The target was a DUF4145 domain-containing protein from Flavobacteriaceae, and the sequence modelled may be only one domain of it. The binder was a nanobody, a single antibody domain that reaches its target mainly through three loops, CDR1, CDR2 and CDR3.

Target sequence: MEQIRNYNLEEFKKLLLNHFKEIYDLELLILKGHIITEFTINCYLENLSNSLDANFFKERYNHSLKIGMIEHFGKFGGRTLEIVKSLRLLNKIRNGIAHTLTVNEQLIQEYVNSVSQIASEDFINPDYEIRLKFSMATGYLCGEIFGEYYEQREKKEE

Starting binder sequence: QVQLQESGGGLVQPGGSLRLSCAASGRLLPDYESSWFRQAPGKEREFVAVAFSKFGLTFYADSVQGRFTVSRDDAKNTVYLQMNSLKPEDTAVYYCAIAQKISRTTTIYYWGQGTQVTVSA

Structure prediction before any mutation:
């Protein structure tokens, strides 16, 4: 997964689609989605660091702390707080699974709605099943974070 | 003011293939989602596939995953659904839909009139 550092946008898209493909278990889908999101955050935060030695895959910062770093230092063109809200909801969904052995579908809908408000596409169509809504929202959120990382990474190589 | 016209439906044997087209007339915003739905007699309309313009992401209903492929030709303002390995349970009227978000809280939906797909021996 650390190889994500070197992905271009097409490789990252393929990673996302392959990870959501044919997952019928909602808990597994959420856990994998959360993991991909954390690795995407790791890339983003490493690139924000002024240190060439930064390694967020090796540093054992918890997920909540990483979100806090994005809140204070993230640069998503005025959308930083909206992205942070969505990341916190996703983290809350994942943590809820660990504590209750059940999935909170209302919290998933809240998460999907929050991502929909920053997206140019609609994830909240009532005809979409909840696994599809989650996959679309998480794919968009990861795509925004990785897209910004990729742009800044390419600028640094100039 | 966007109008959608589906084509490519018809009768096909199980295991066969069809390609549906959805041509959009009128002005589309640059970022839109395009999707396919279907409705069998006596059943509720169900989701089939969706393609997003941003990031090129595509998603499919479980029942069609691996058999159907959605794609777009932005130069022709046309959306496609390639349907392979067709089964009798794919028999339905297939509808193209386009959604355009015009504000953070408002989405405009456009629907085609549908094209019949029949899969029978």
């Amino acid at each position: 997964m650390e190889q994500i550092r070197n992905y271009n946008l097409e490789e990252f898209k393929k990673l996302l689609l392959n990870h959501f493909k044919e997952i019928y278990d909602l808990e597994l889908l959420i856990l994998k989605g959360h993991i991909i999101t954390e690795f995407t955050i790791n890339c983003y935060l490493e690139n924000l660091s002024n240190s060439l030695d930064a390694n967020f895959f090796k540093e054992r910062y918890n997920h909540s702390l990483k979100i806090g770093m994005i809140e204070h230092f993230g640069k998503f063109g005025g959308r930083t707080l909206e992205i942070v809200k969505s990341l916190r909801l996703l983290n809350k969904i994942r943590n809820g699974i660990a504590h209750t052995l059940t999935v909170n579908e209302q919290l998933i809908q809240e998460y999907v709605n929050s991502v929909s408000q920053i997206a140019s596409e609609d994830f909240i169509n009532p005809d979409y099943e909840i696994r599809l809504k989650f996959s679309m929202a998480t794919g968009y959120l990861c795509g925004e974070i990785f897209g910004e990382y990729y742009e800044q990474r390419e600028k640094k190589e100039e | 003011q966007v109008q959608l016209q589906e084509s490519g439906g018809g009768l096909v044997q199980p295991g066969g293939s069809l390609r549906l087209s959805c041509a959009a007339s009128g002005r589309l915003l640059p970022d839109y989602e395009s999707s396919w739905f279907r409705q069998a007699p006596g059943k509720e309309r169900e989701f089939v596939a969706v393609a997003f313009s941003k990031f090129g992401l595509t998603f499919y209903a479980d029942s069609v995953q691996g058999r159907f492929t959605v794609s777009r030709d932005d130069a022709k303002n046309t959306v496609y659904l390639q349907m392979n390995s067709l089964k009798p349970e794919d028999t339905a009227v297939y509808y193209c839909a386009i959604a355009q978000k015009i504000s953070r809280t408002t989405t405009i939906y456009y629907w085609g009139q549908g094209t019949q797909v029949t899969v029978s021996a």

Residues were numbered sequentially along each chain, so the binder's numbers do not follow an antibody numbering scheme.

The site on the target combined two helical stretches with a loop. The helices offered greasy side chains, among them L16, L17, L132 and M136, with Y140 further along. The loop, running roughly from A119 to E129, was rich in acids: E121, D122, D127 and E129. In the starting pose, the binder's CDR2 lay over the helices while CDR1 and CDR3 met the acidic loop.

All structures and outcomes below were computed with a structure prediction model that judged the interface; nothing was confirmed by experiment. Each candidate was compared with the working design, meaning the best design up to that point.

### Candidate 1: F55→E + Y109→P

According to the prediction, F55→E + Y109→P made the binder far worse at holding the target, and the starting design remained the working design. F55, in CDR2, had rested against the target's Y140, G143 and E144. Y109, in CDR3, had hydrogen-bonded to the target's D122. The model found no reliable placement for the candidate, so its new contacts could not be read. One likely factor was the acidic E55 arriving near the target's own acid, E144. The two substitutions were not separated here.

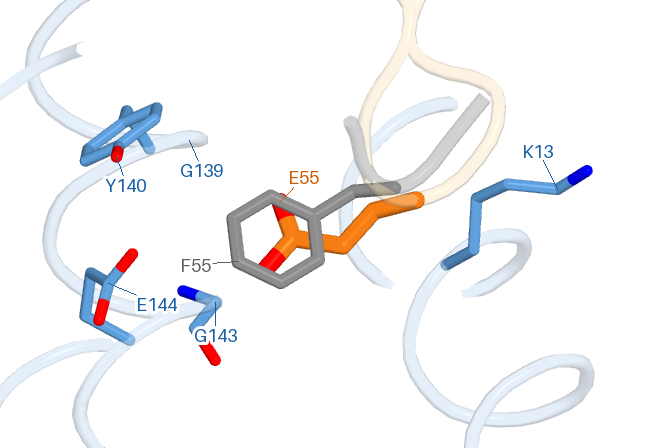
The F55→E substitution, with the old side chain in gray, the new one in orange and the target's K13, G139, Y140, G143 and E144 in blue. These views use one predicted model apiece and draw its polar contacts as dashes; the description keeps to bonds found in a majority of the models.

### Candidate 2: F55→S

For the F55→S variant, binding to the target probably deteriorated, and the substitution was not kept. This candidate changed position 55 alone. The phenylalanine had covered Y140, G143 and E144 on the target, whereas the serine variant had no dependable pose. Serine is small and polar, so it probably could not replace the aromatic surface that F55 had laid on Y140.

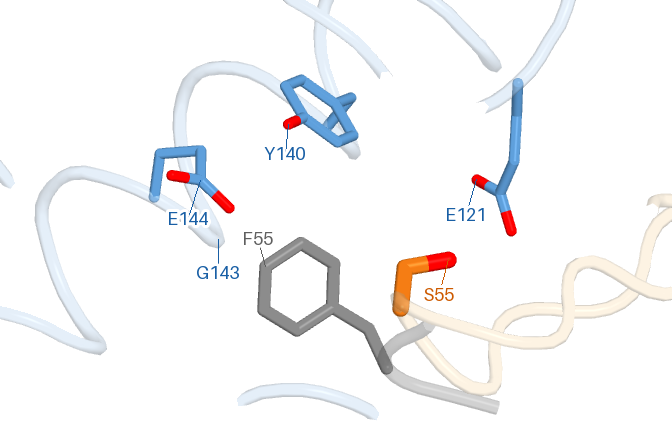
The F55→S substitution, shown with the target's E121, Y140, G143 and E144.

### Candidate 3: L57→F

Our model suggested that L57→F enhanced recognition of the target, by a plain margin, and the variant became the working design. L57, in CDR2, had touched the target's L17 and G139. F57 kept L17, gave up G139, and reached L16, F20, S135 and M136. The larger aromatic side chain probably covered more of this greasy patch. Contacts shifted elsewhere too: the binder's Y109 gained a hydrogen bond to the target's N125, and F55 moved onto K13 while leaving E144.

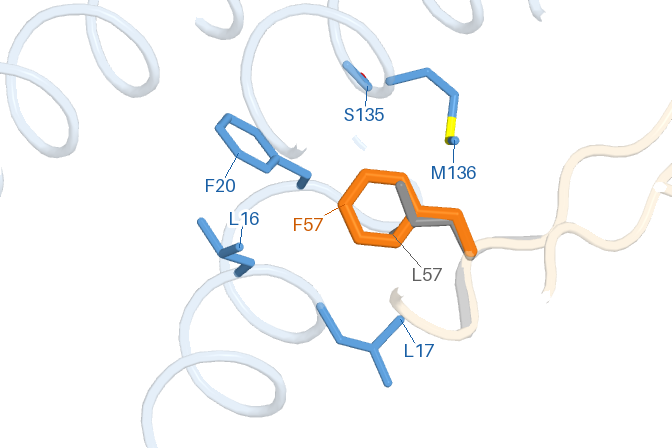
The L57→F substitution, with the old binder laid onto the new pose and the target's L16, L17, F20, S135 and M136 drawn.

### Candidate 4: K101→R

For this binder, K101→R was predicted to hinder binding severely, and the working design stayed as it was. K101, in CDR3, had used its side chain to hydrogen-bond to the target's backbone at S116 and A119, while lying against S120 and E121. The arginine variant had no trustworthy pose. Arginine is also positively charged, so charge alone was evidently not enough; its bulkier end group probably did not fit where lysine had.

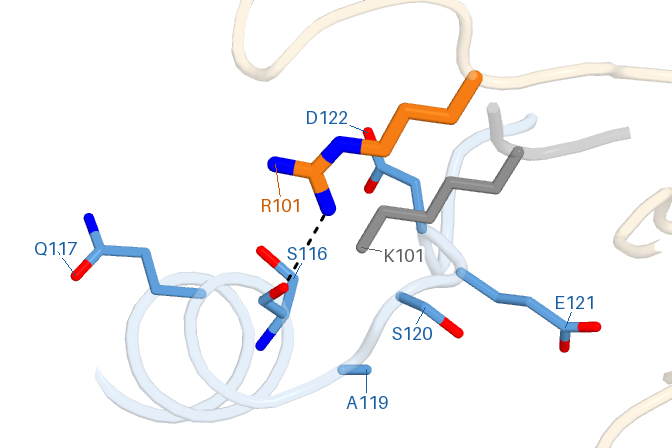
The K101→R substitution, shown with the target's S116, Q117, A119, S120, E121 and D122.

### Candidate 5: Y32→D + S53→R

According to the prediction, Y32→D + S53→R made the binder far worse at holding the target, and neither substitution was carried forward. Y32, in CDR1, had only grazed the target's E121. S53, in CDR2, had held that same E121 through hydrogen bonds from both its backbone and its side chain. No firm pose emerged for the pair. A new acid at position 32, close to E121, was probably unwelcome, but the candidate could not show how much each substitution contributed.

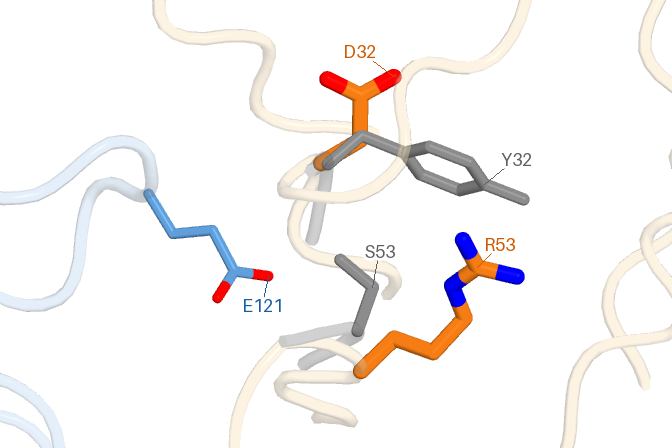
The S53→R and Y32→D substitutions, with the variant laid onto the earlier design's pose and the target's E121 drawn.

### Candidate 6: F52→L + G56→Y

For the F52→L + G56→Y variant, binding to the target probably persisted about unchanged, and the working design was retained. F52, in CDR2, had touched the target's E121, F123, Y128, L132 and M136. The smaller L52 kept E121, F123 and M136 but lost the other two. G56, previously at the edge of L17, became a tyrosine whose backbone hydrogen-bonded to K13. Leucine is still greasy, which may be why the core of the contact survived. Small gains and losses around it may have balanced out.

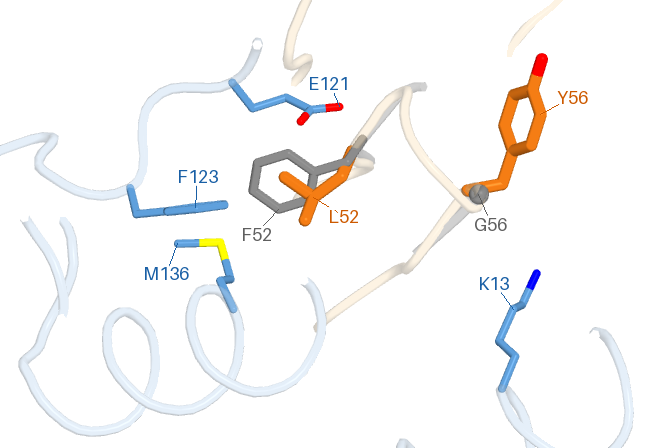
The F52→L and G56→Y substitutions, with the old binder laid onto the new pose and the target's K13, E121, F123 and M136 drawn.

### Candidate 7: F57→R + F59→D

Our model suggested that F57→R + F59→D strongly hindered recognition of the target, so the working design did not change. Both phenylalanines, in CDR2, had sat on the greasy helices: F57 on L16, L17, F20, S135 and M136, and F59 on L132, S135 and M136. The prediction gave no settled pose for the variant. Placing two charged side chains against a largely nonpolar surface was probably costly, though the share owed to each remained unknown.

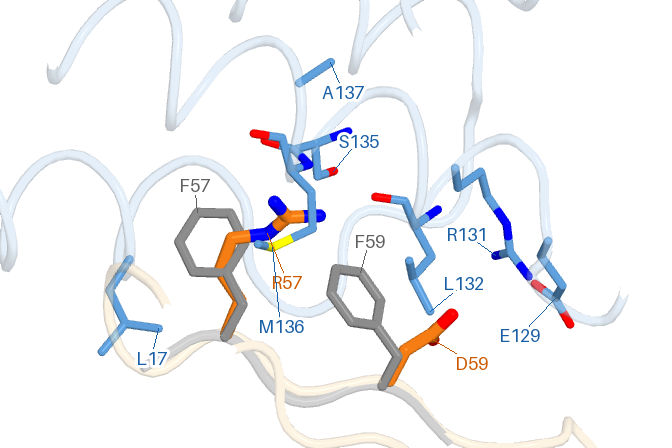
The F57→R and F59→D substitutions, with the variant laid onto the earlier design's pose and the target's L17, E129, R131, L132, S135, M136 and A137 drawn.

### Candidate 8: T107→E

For this binder, T107→E was predicted to hinder binding severely, and T107 was kept. This threonine, in CDR3, had both touched the target's D122 and hydrogen-bonded to it. With glutamate, the pose could not be trusted. The substitution set a negative charge facing the negative D122, and repulsion between them was the likeliest reason.

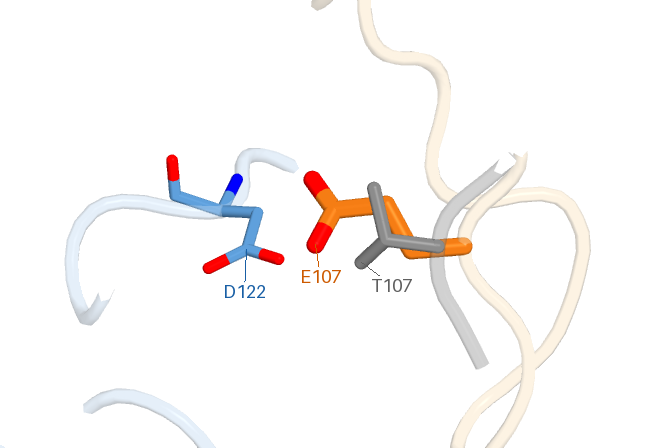
The T107→E substitution, with the variant laid onto the earlier design's pose and the target's D122 drawn.

### Candidate 9: Y32→R + F57→H

According to the prediction, Y32→R + F57→H made the binder worse at holding the target, and the working design stood. R32 did no more than graze E121, as Y32 had. H57 kept M136 and gained L132, but lost L16, L17, F20 and S135. Histidine is smaller and more polar than phenylalanine, so it probably suited this greasy patch less well. Nearby, the binder's E33 also lost its contacts with the target's Y128 and ended up close to E121, acid against acid.

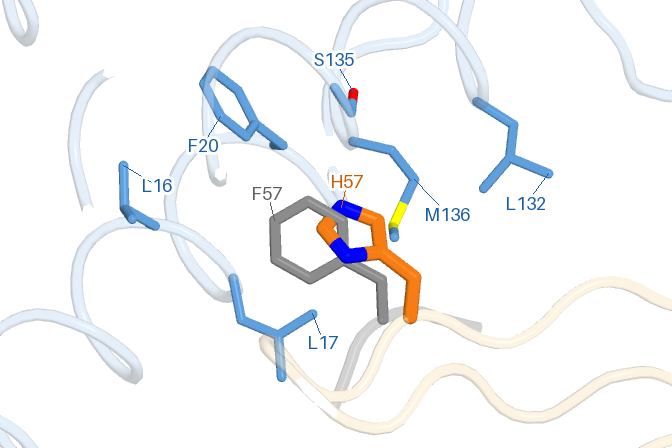
The F57→H substitution, shown with the target's L16, L17, F20, L132, S135 and M136.

### Candidate 10: E33→D + S53→H

For the E33→D + S53→H variant, binding to the target probably deteriorated by a wide margin, and the candidate was dropped. E33, in CDR1, had touched Y128 and hydrogen-bonded to it, while S53 had held E121 through backbone and side chain. Neither new residue could be placed with confidence. Aspartate keeps the charge of glutamate on a shorter side chain, so it may have reached Y128 less well. The effect of S53→H could not be told apart from it.

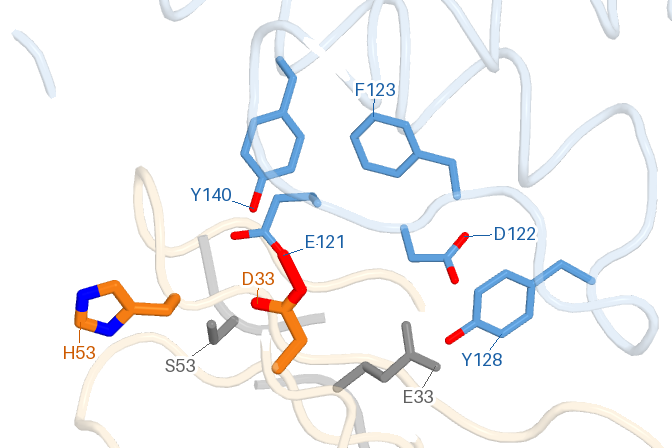
The E33→D and S53→H substitutions, shown with the target's E121, D122, F123, Y128 and Y140.

### Candidate 11: E33→Q + R104→T

Our model suggested that E33→Q + R104→T greatly enhanced recognition of the target, and the pair entered the working design. Q33 kept the hydrogen bond to Y128, and its side chain also bonded to the backbone of D122 and lay against that residue. T104, in CDR3, only brushed Q117, whereas R104 had formed a salt bridge with the target's E82 and a hydrogen bond to the backbone of Q117. Removing a negative charge beside the acidic loop probably helped. Still, the pair was tested together, and the contacts lost at position 104 did not explain a gain.

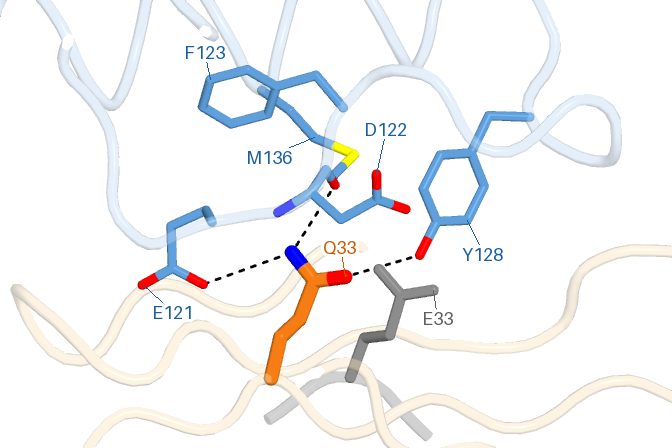
The E33→Q substitution, shown with the target's E121, D122, F123, Y128 and M136.

### Candidate 12: F55→T + K101→W

For this binder, F55→T + K101→W was predicted to hinder binding severely, and the working design was kept. F55 had covered Y140, G143 and E144. K101 had hydrogen-bonded to S116 and to the backbone of S116 and A119, and had touched S120. The variant yielded no clear pose. Tryptophan lacks lysine's flexible, charged end and probably could not replace those bonds, but the loss of F55 was mixed into the same result.

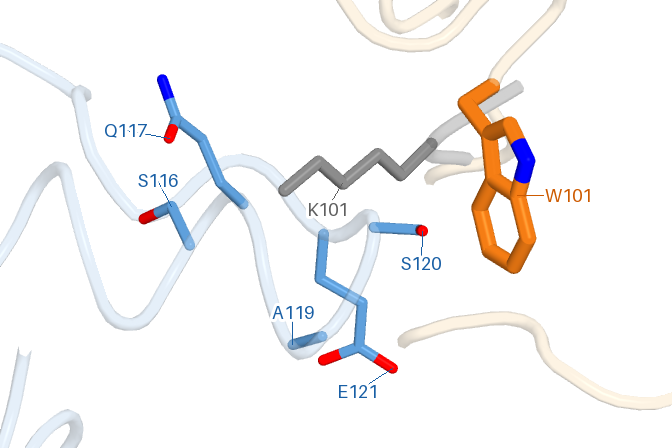
The K101→W substitution, shown with the target's S116, Q117, A119, S120 and E121.

### Candidate 13: K101→Y

According to the prediction, K101→Y made the binder far worse at holding the target, and lysine stayed. Here position 101 was changed alone. Y101 still lay against S120, but every hydrogen bond that K101 had made to S116 and A119 was gone. Those bonds probably mattered more than the remaining contact.

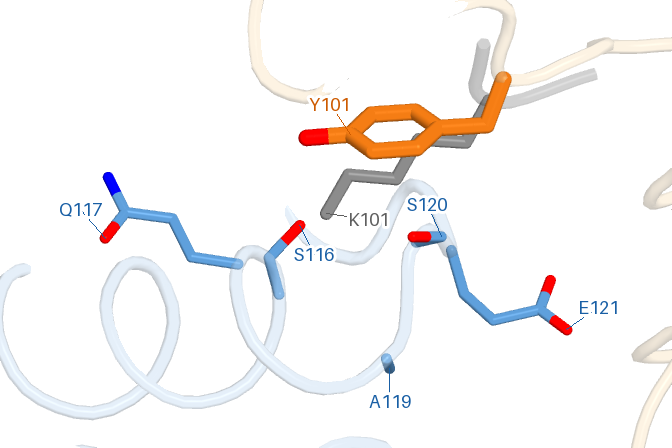
The K101→Y substitution, shown with the target's S116, Q117, A119, S120 and E121.

### Candidate 14: F52→L + Q100→E

For the F52→L + Q100→E variant, binding to the target probably improved, by a plain margin, and both substitutions were carried forward. L52 kept E121 and F123 but gave up M136 and Y140. Position 100, in CDR3, had no steady contact with the target before or after. Elsewhere, K101 added a hydrogen bond to the backbone of E121, and T104 came to rest on Q117. These contacts did not clearly explain the gain, nor which substitution brought it.

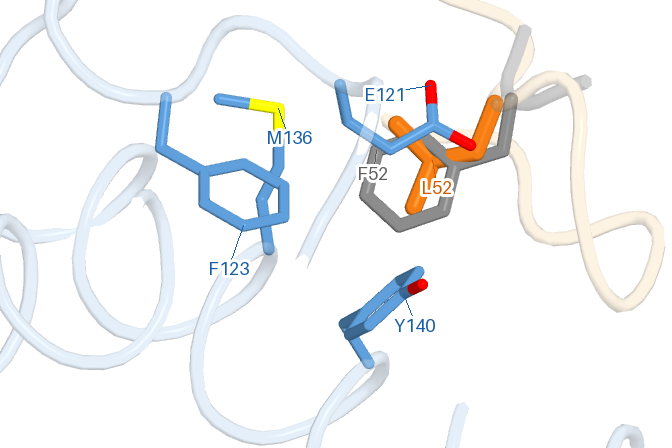
The F52→L substitution, shown with the target's E121, F123, M136 and Y140.

### Candidate 15: T107→V

Our model suggested that T107→V left recognition of the target about the same, so threonine was retained. T107 had been touching D122 without a hydrogen bond in this working design, and V107 touched it likewise. Valine is close to threonine in size and adds no charge, which probably explains the small effect.

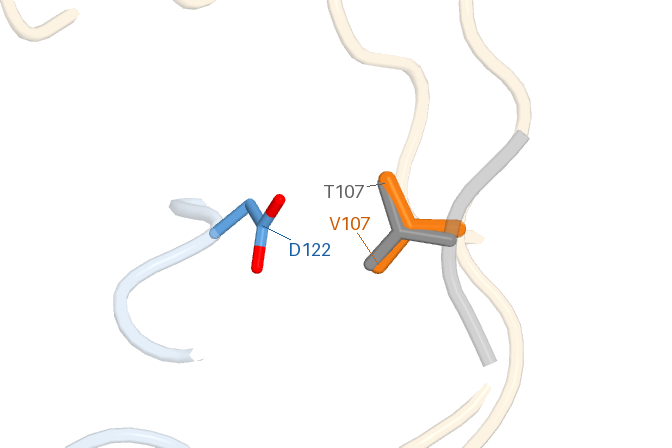
The T107→V substitution, shown with the target's D122.

### The final design

The best design overall was the one reached with F52→L + Q100→E. It also carried L57→F, E33→Q and R104→T, and was predicted to be far better than the starting design.

Final binder sequence: QVQLQESGGGLVQPGGSLRLSCAASGRLLPDYQSSWFRQAPGKEREFVAVALSKFGFTFYADSVQGRFTVSRDDAKNTVYLQMNSLKPEDTAVYYCAIAEKISTTTTIYYWGQGTQVTVSA

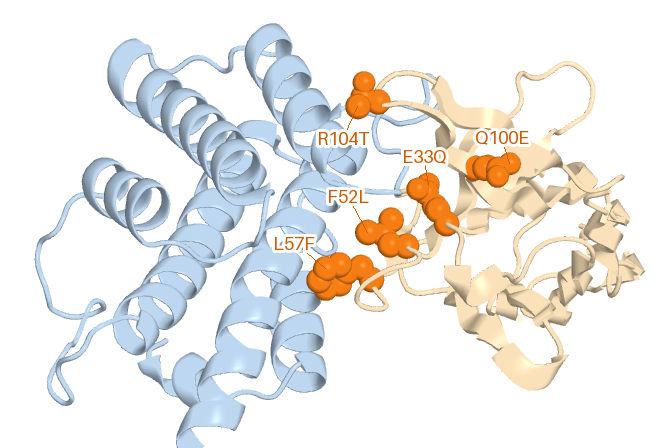
The whole final complex, with the target in pale blue, the binder in pale orange and the side chains that differ from the start as orange spheres.

### What this target wants from a binder

The predictions favored a greasy CDR2 over the target's helices. Position 57 did best with phenylalanine, set against K13, L16, L17 and G139 in the final pose; histidine and arginine fared worse there, each alongside another substitution. Position 55 favored phenylalanine on Y140, G143 and E144: serine alone weakened predicted binding, and glutamate and threonine failed in pairs. F59 probably belongs to the same greasy surface, though it was tested only in a pair. Position 52 tolerated leucine in both pairings.

Against the acidic loop, the predictions favored lysine at 101, hydrogen-bonded to the target's backbone. Neither arginine nor tyrosine could stand in for it. At 107, a small uncharged side chain sufficed beside D122, while glutamate was heavily penalized. Glutamine at 33 looked promising near D122 and Y128, but its effect was never separated from R104→T. S53, bonded to E121, is best left alone for now, since both replacements came in pairs that failed.

What the predictions advised against was new acid facing E121, D122 or E144, and charged or small polar side chains where the helices offer a greasy surface.